User: Here is the target, a bacterial ChrR-like cupin domain-containing protein: MKEGWFVGDFEPTAYRTPAAEVCFKHHAKGEAWATHYHAMATEINLVVRGTMRANGQEFREGDIFVVDPGEVIAPEFLSDCELVVVKVPSLPGDKYPA
And here is the starting antibody Fv: VH: QVQLVESGPGLVQPSQSLSITCTVSGFELSKSIVHWVRQSPGKGLEWLGVIYVGDYIKYNAAFISRLSITKDNSKSQVFFKMNSLQPNDTAVYYCDRVNISEFLDTYWGQGTLVTVSA VL: DVLMTQSPLSLPVSLGDQASISCRSSQTVLDDDGTNFLEWYLQKPGQSPKLLIYKESERAYGVPDRFSGSGSGTDFTLKISRVEAEDLGVYYCFQSLASPYTFGGGTKLEIK

Backbone model:
């Protein structure tokens, strides 16, 4: 698995497909998230554990939020958080400085 | 063709405010990210801030107390305002467009010199 | 703030030489997906900076393949395999991971 990514159009992977990328991420309370954009992929975030805030809105366990292509999200991790991240489609390298 | 033109006052007296307008053409400002950067002999290149799609703004913390970045998508203009200028704020000020694409695609204006008299 | 330290300050070359410019960041510029948010710009005399390299090693649109970027940890290198007259100017590294984004002090590539 590559940086927590276990499904997608890359190697190594648990399942190779161009349709989507899936990862499991752990973020510490107060961890800063780098600001960037995805040019083509839509990013879908499921909060598995913890509480976070993005763009003035809180997200808790079970909540889902979407980051569109070109959108910037400035998250705050109010506790330790665990997320499942899905990007559609799988475009390794679709991450750019903002 | 992509173009960014910075328009500023040239000369500013100490303690006064600076207003620069970045006028853009050849692309939709509403779908673009615009950074502001200045360049001076003493400090080199300094990133000042950025305005994103959807009007989210990030400022360099060293300037946040005196800097305001806004835009008007219908006029294709980005506005830079900085208060309380001092001689060490003398620099060339740039706006810099980042296009959202599969390749990082940046385009800098030619810059406008702002001199703060001693 | 992330301090970006370049060396050398001045790099005299003959046309056709290889050139190597170093940049060190005071802390990581690596994101949680393993991407280095490290860019290289060239500012030719009388012009604004132009992007050469992003994400440490990706060439920007239209940049010749004689330019290459690499890195290890917090140490980054821009290489020019055969210097041409159009390559002369000041090279800046830049990190775009942590606010405030910061530039290096520049390396002037000039004729011996």
Where do they meet?

Expert: Mostly on the target's loops: A32 to M40, G70 to A74 and the C-terminal stretch from G93 to A98, plus W5 and the strand residue K25. All structures and outcomes here are computed rather than measured, with each change judged by how a model rates the predicted interface.

Numbering is sequential along each chain. Antibody residues are marked heavy or light, and unmarked ones are the target's. Each design is compared with the template, the best so far.

User: Take heavy N to G at position 99 with light Y to F at position 101. Is affinity gained or lost?

Expert: Neither; predicted affinity is conserved, and the template stays. Heavy N99 only grazes Y37, whereas glycine makes a backbone hydrogen bond to it. Light F101, lacking the hydroxyl, loses tyrosine's bond to the A98 backbone. The changes may offset each other.

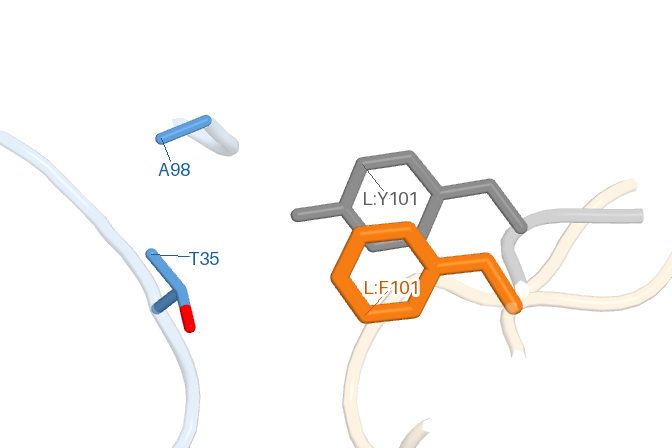
Light Y to F at position 101 near T35 and A98, with the old side chain gray, the new orange and the target blue. Throughout, dashed lines are the polar contacts of just the one model drawn; the description keeps to bonds found in a majority of the models.

User: Does heavy F to V at position 103 with light E to F at position 39 retain, exceed or fall short of the template's binding?

Expert: It is predicted to retain it, so neither is kept. Heavy position 103 gives up only faint contact with Y37 and Y96. Light F39 rests against P97, which glutamate merely brushes, but light D32 loses its links to K25 and K95.

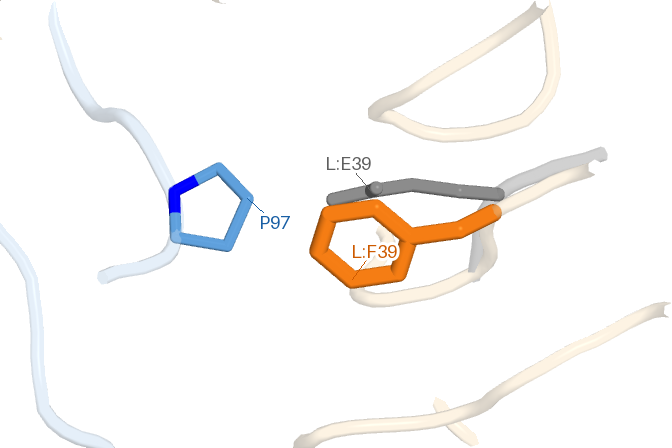
Light E to F at position 39, with P97.

User: What is the effect of heavy Y to V at position 56 with light D to L at position 33?

Expert: Unfavourable: modelled binding suffers. Light D33, in CDR-L1, forms salt bridges with K25 and K95 and hydrogen-bonds to W5; leucine only leans on K95. Heavy position 56 trades A74 for V72. Removing a charge between lysines is a plausible cost, though not isolated here.

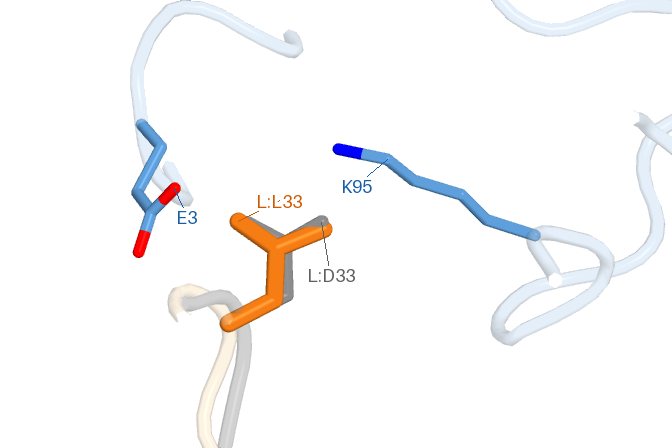
Light D to L at position 33, with E3 and K95, the old binder overlaid on the new pose.

User: Does light D to T at position 32 with light S to G at position 96 gain or lose affinity?

Expert: It loses predicted affinity. Light T32 keeps the backbone bond to K25 but exchanges the K95 salt bridge for contact with H27. Light position 96 is marginal either way. Heavy Y52 and light Y101 both lose hydrogen bonds to A98, which may contribute.

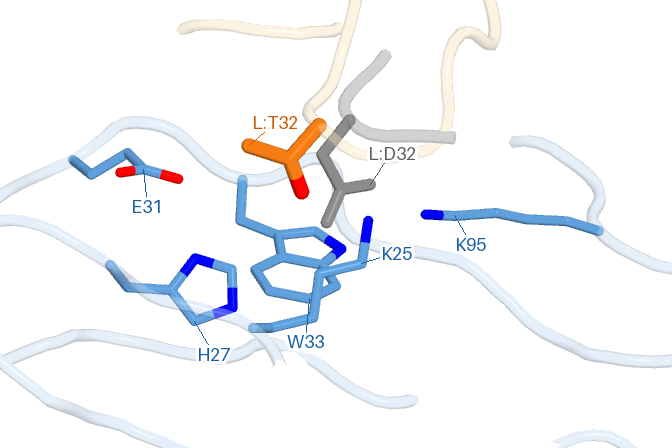
Light D to T at position 32, with K25, H27, E31, W33 and K95.

User: How does heavy F to V at position 103 with light K to E at position 55 compare?

Expert: It falls short in predicted binding. Light K55, in CDR-L2, donates hydrogen bonds to the G93 and K95 backbone; glutamate cannot, and lies against P97 instead. Heavy V103 again has no lasting contact and appeared in a neutral design, so the charge reversal is the likelier cause.

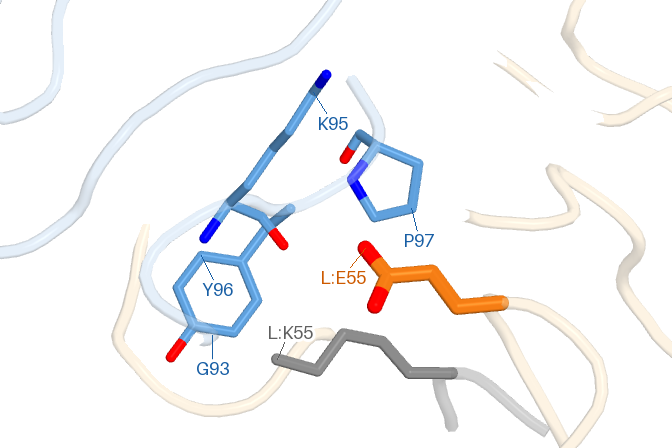
Light K to E at position 55, with G93, K95, Y96 and P97.

User: What does heavy S to G at position 101 with light D to G at position 32 do?

Expert: Predicted binding improves, and this becomes the template. Heavy G101, in CDR-H3, makes a backbone hydrogen bond to Y37, which serine only skims. Light G32 gives up the K95 salt bridge but keeps its backbone bond to K25. Nearby, heavy E102 reaches A39 and light D33 reaches W33. Glycine may let these loops settle closer.

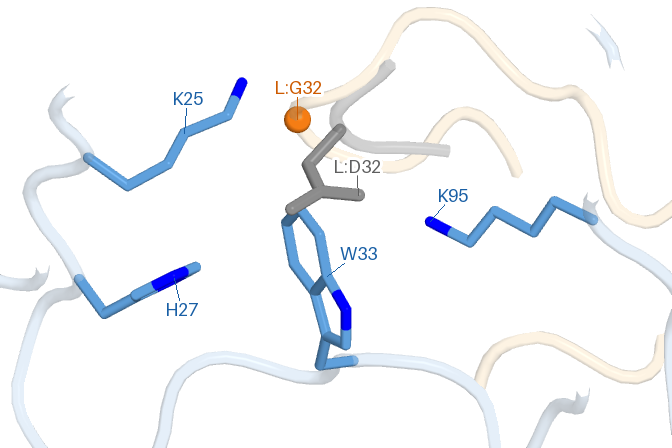
Light D to G at position 32, with K25, H27, W33 and K95.

User: Is affinity gained or lost with light D to E at position 33 and light G to Q at position 34?

Expert: Lost, in the prediction. Light E33 keeps the salt bridges and the W5 bond, and light Q34 makes fuller contact with E3 than glycine does. However, light G32 loses its bond to K25. The longer side chains may disturb the loop's fit.

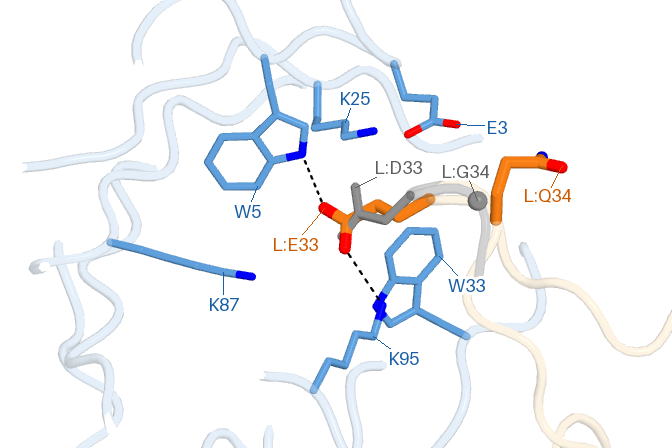
Light D to E at position 33 and G to Q at position 34, with E3, W5, K25, W33, K87 and K95.

User: How does heavy H to Q at position 35 with heavy Y to F at position 52 measure up?

Expert: Its modelled binding falls far short. Heavy F52, in CDR-H2, loses tyrosine's bond to the A98 backbone and meets Y37 instead of T35. Heavy Q35 loses histidine's slight contact with A98. Heavy I33 also leaves V72 and A98, suggesting that this whole patch is unsettled.

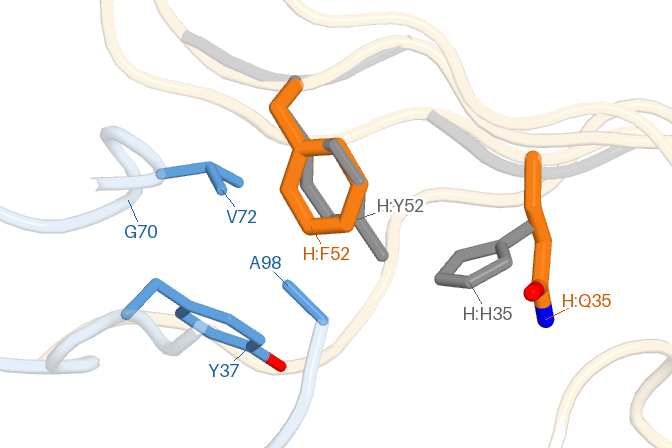
Heavy Y to F at position 52 and H to Q at position 35, with Y37, G70, V72 and A98, the old binder overlaid on the new pose.

User: And the effect of heavy H to W at position 35 with heavy Y to A at position 52?

Expert: Strongly unfavourable for predicted binding. Heavy W35 presses against A98, but heavy A52 keeps only a trace of contact with V72, losing T35 and A98. Losing the ring probably hurts, although both designs also remove heavy H35.

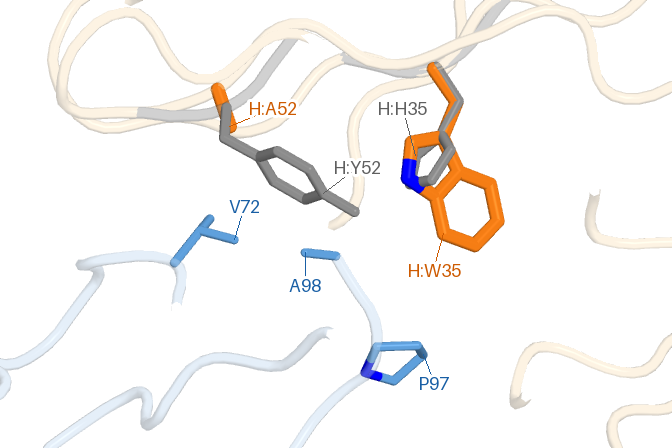
Heavy Y to A at position 52 and H to W at position 35, with V72, P97 and A98, the old binder overlaid on the new pose.

User: Does heavy N to I at position 99 with light D to F at position 31 gain or lose affinity?

Expert: Neither; computed affinity holds, and the template stays. Heavy I99 loses the backbone bond that asparagine now makes to Y37. Light F31 replaces a K95 salt bridge with packing along K95, Y96 and P97, which may compensate. The antibody also sits differently, blurring the comparison.

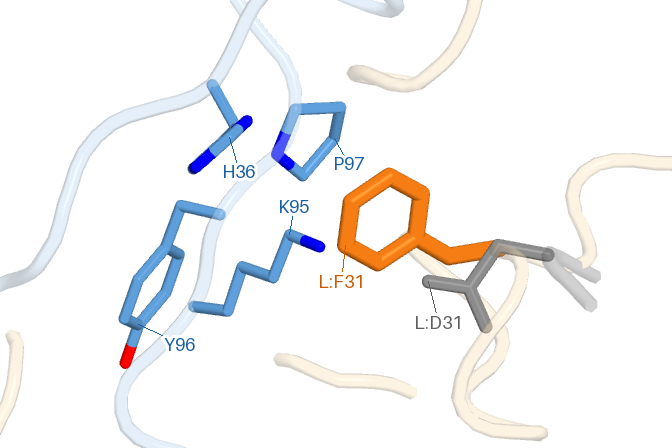
Light D to F at position 31, with H36, K95, Y96 and P97, the old binder overlaid on the new pose.

User: Where does light F to W at position 37 with light A to H at position 98 stand?

Expert: It exceeds the template's predicted binding and replaces it. Light W37 keeps phenylalanine's contacts with A34, K95 and P97 and adds Y96, so the larger ring may cover the tail better. Light H98 brushes A32, where alanine makes no lasting contact. The gain belongs to the pair, and comes despite heavy Y52 losing its bond to A98.

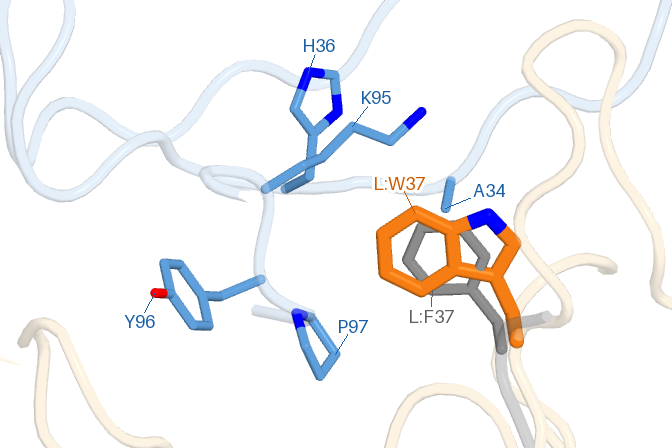
Light F to W at position 37, with A34, H36, K95, Y96 and P97.

User: What is the effect of heavy Y to W at position 52 with heavy L to R at position 104?

Expert: Favourable: modelled binding improves, and both enter the template. Heavy W52 keeps T35 and V72 and reaches A74 in place of A98. Heavy R104 preserves leucine's contact with P97 and adds hydrogen bonds to the P97 and A98 backbone. Arginine plausibly suits the exposed oxygens at the chain's end, and tryptophan the small, largely nonpolar side chains nearby.

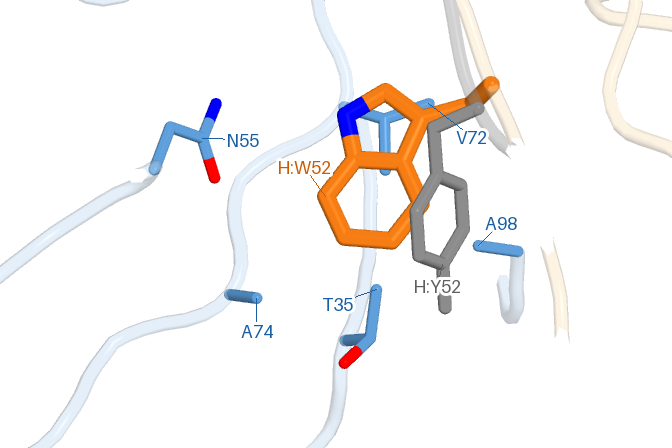
Heavy Y to W at position 52, with T35, N55, V72, A74 and A98.

User: Is affinity gained or lost with heavy W to R at position 52 and heavy I to F at position 100?

Expert: Predicted affinity drops sharply. Heavy R52 leaves A74 and hydrogen-bonds to A98, while heavy R104 loses its bond there and heavy K58 its bond to T35. The arginines may compete. Heavy F100 touches Y37 and G70 as isoleucine does, so its share is unclear.

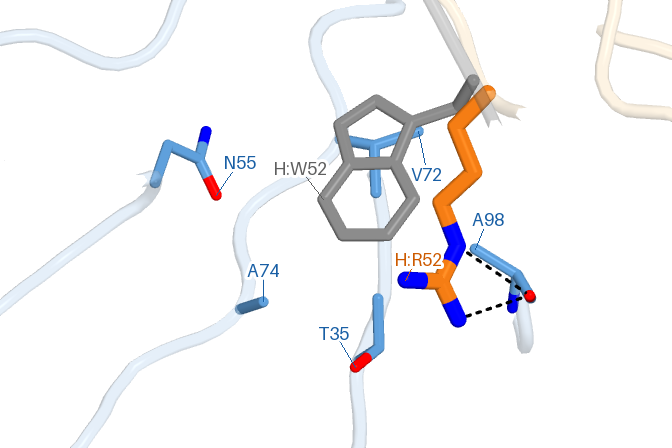
Heavy W to R at position 52, with T35, N55, V72, A74 and A98.

User: How does heavy R to Q at position 104 with light L to F at position 97 compare?

Expert: It falls far short in computed binding. Heavy Q104 lies against Y96 and P97 without arginine's hydrogen bonds to the tail. Light F97 meets A32, W33 and A34 just as leucine does. The lost bonds are the more visible explanation, though added bulk may also matter.

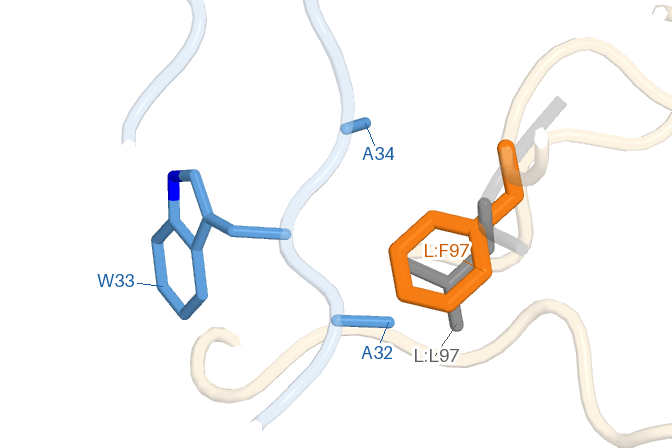
Light L to F at position 97, with A32, W33 and A34.

User: What does light D to S at position 31 with light Y to R at position 54 do?

Expert: Predicted binding suffers badly, and the antibody cannot be placed reliably, so new contacts are unknown. In the template, light D31 pairs with K95 and touches W33, while the framework residue light Y54 lies against Y96 and P97. Removing an acid and adding a base may be unwelcome near K95.

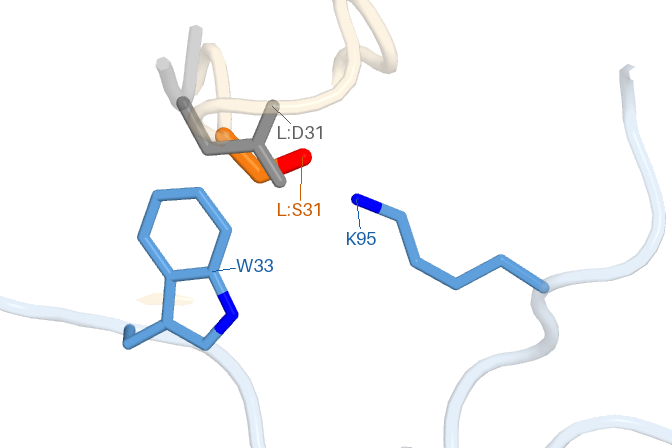
Light D to S at position 31, with W33 and K95, the variant overlaid on the template's pose.

User: Does heavy D to G at position 55 with light G to D at position 32 gain or lose affinity?

Expert: It loses much of its predicted affinity. Heavy position 55 has no lasting contact either way. Restoring light D32 does not restore its salt bridge; the backbone bond to K25 goes, and the antibody is repositioned. Since the starting design accommodates this aspartate, contacts alone don't explain so large a loss.

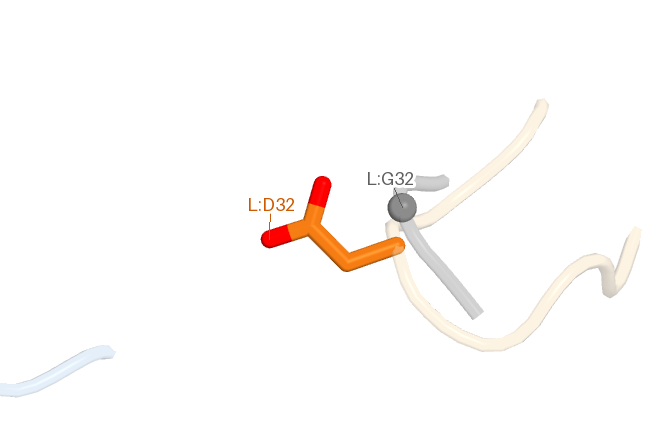
Light G to D at position 32, the old binder overlaid on the new pose, with no target residue near enough to draw.

User: How does heavy I to A at position 33 with heavy Y to F at position 56 compare?

Expert: Its predicted binding falls well short. Heavy I33, in CDR-H1, nestles against V72 and A98, and alanine reaches neither. Heavy position 56 moves from N55 to A74, which heavy W52 vacates, and heavy R104 loses its bond to A98. Either substitution could disrupt this cluster.

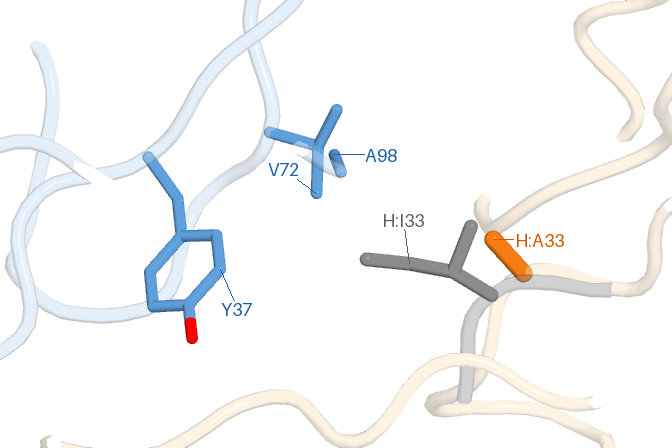
Heavy I to A at position 33, with Y37, V72 and A98.

User: Which design is best overall?

Expert: The one carrying heavy W52, G101 and R104 with light G32, W37 and H98. Its interface is confidently modelled, and its predicted binding is far better than at the start.
Its sequence: VH: QVQLVESGPGLVQPSQSLSITCTVSGFELSKSIVHWVRQSPGKGLEWLGVIWVGDYIKYNAAFISRLSITKDNSKSQVFFKMNSLQPNDTAVYYCDRVNIGEFRDTYWGQGTLVTVSA VL: DVLMTQSPLSLPVSLGDQASISCRSSQTVLDGDGTNWLEWYLQKPGQSPKLLIYKESERAYGVPDRFSGSGSGTDFTLKISRVEAEDLGVYYCFQSLHSPYTFGGGTKLEIK

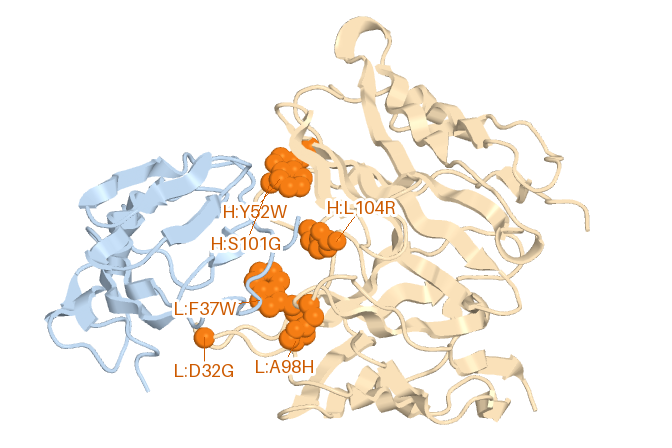
The final complex, target pale blue and binder pale orange, with side chains that differ from the start as orange spheres.

User: So what does this target want from a binder?

Expert: The predictions favor a grip on the C-terminal tail. That means aromatic rings against Y96 and P97, from light W37 and Y54, and hydrogen-bond donors for the backbone, from heavy R104, heavy H35 and light K55. They also favor a short acid at light position 33, between K25 and K95, supported by light D31.

Around V72, they favor a large aromatic at heavy position 52 beside the hydrophobic heavy I33. Glycine suits heavy position 101 and light position 32, whose backbones bond to Y37 and K25.

They disfavor an acid at light position 55, a base at light position 54, longer side chains at light positions 33 and 34, and shrinking heavy W52, I33 or R104. Because substitutions come in pairs, each single-position preference remains an inference.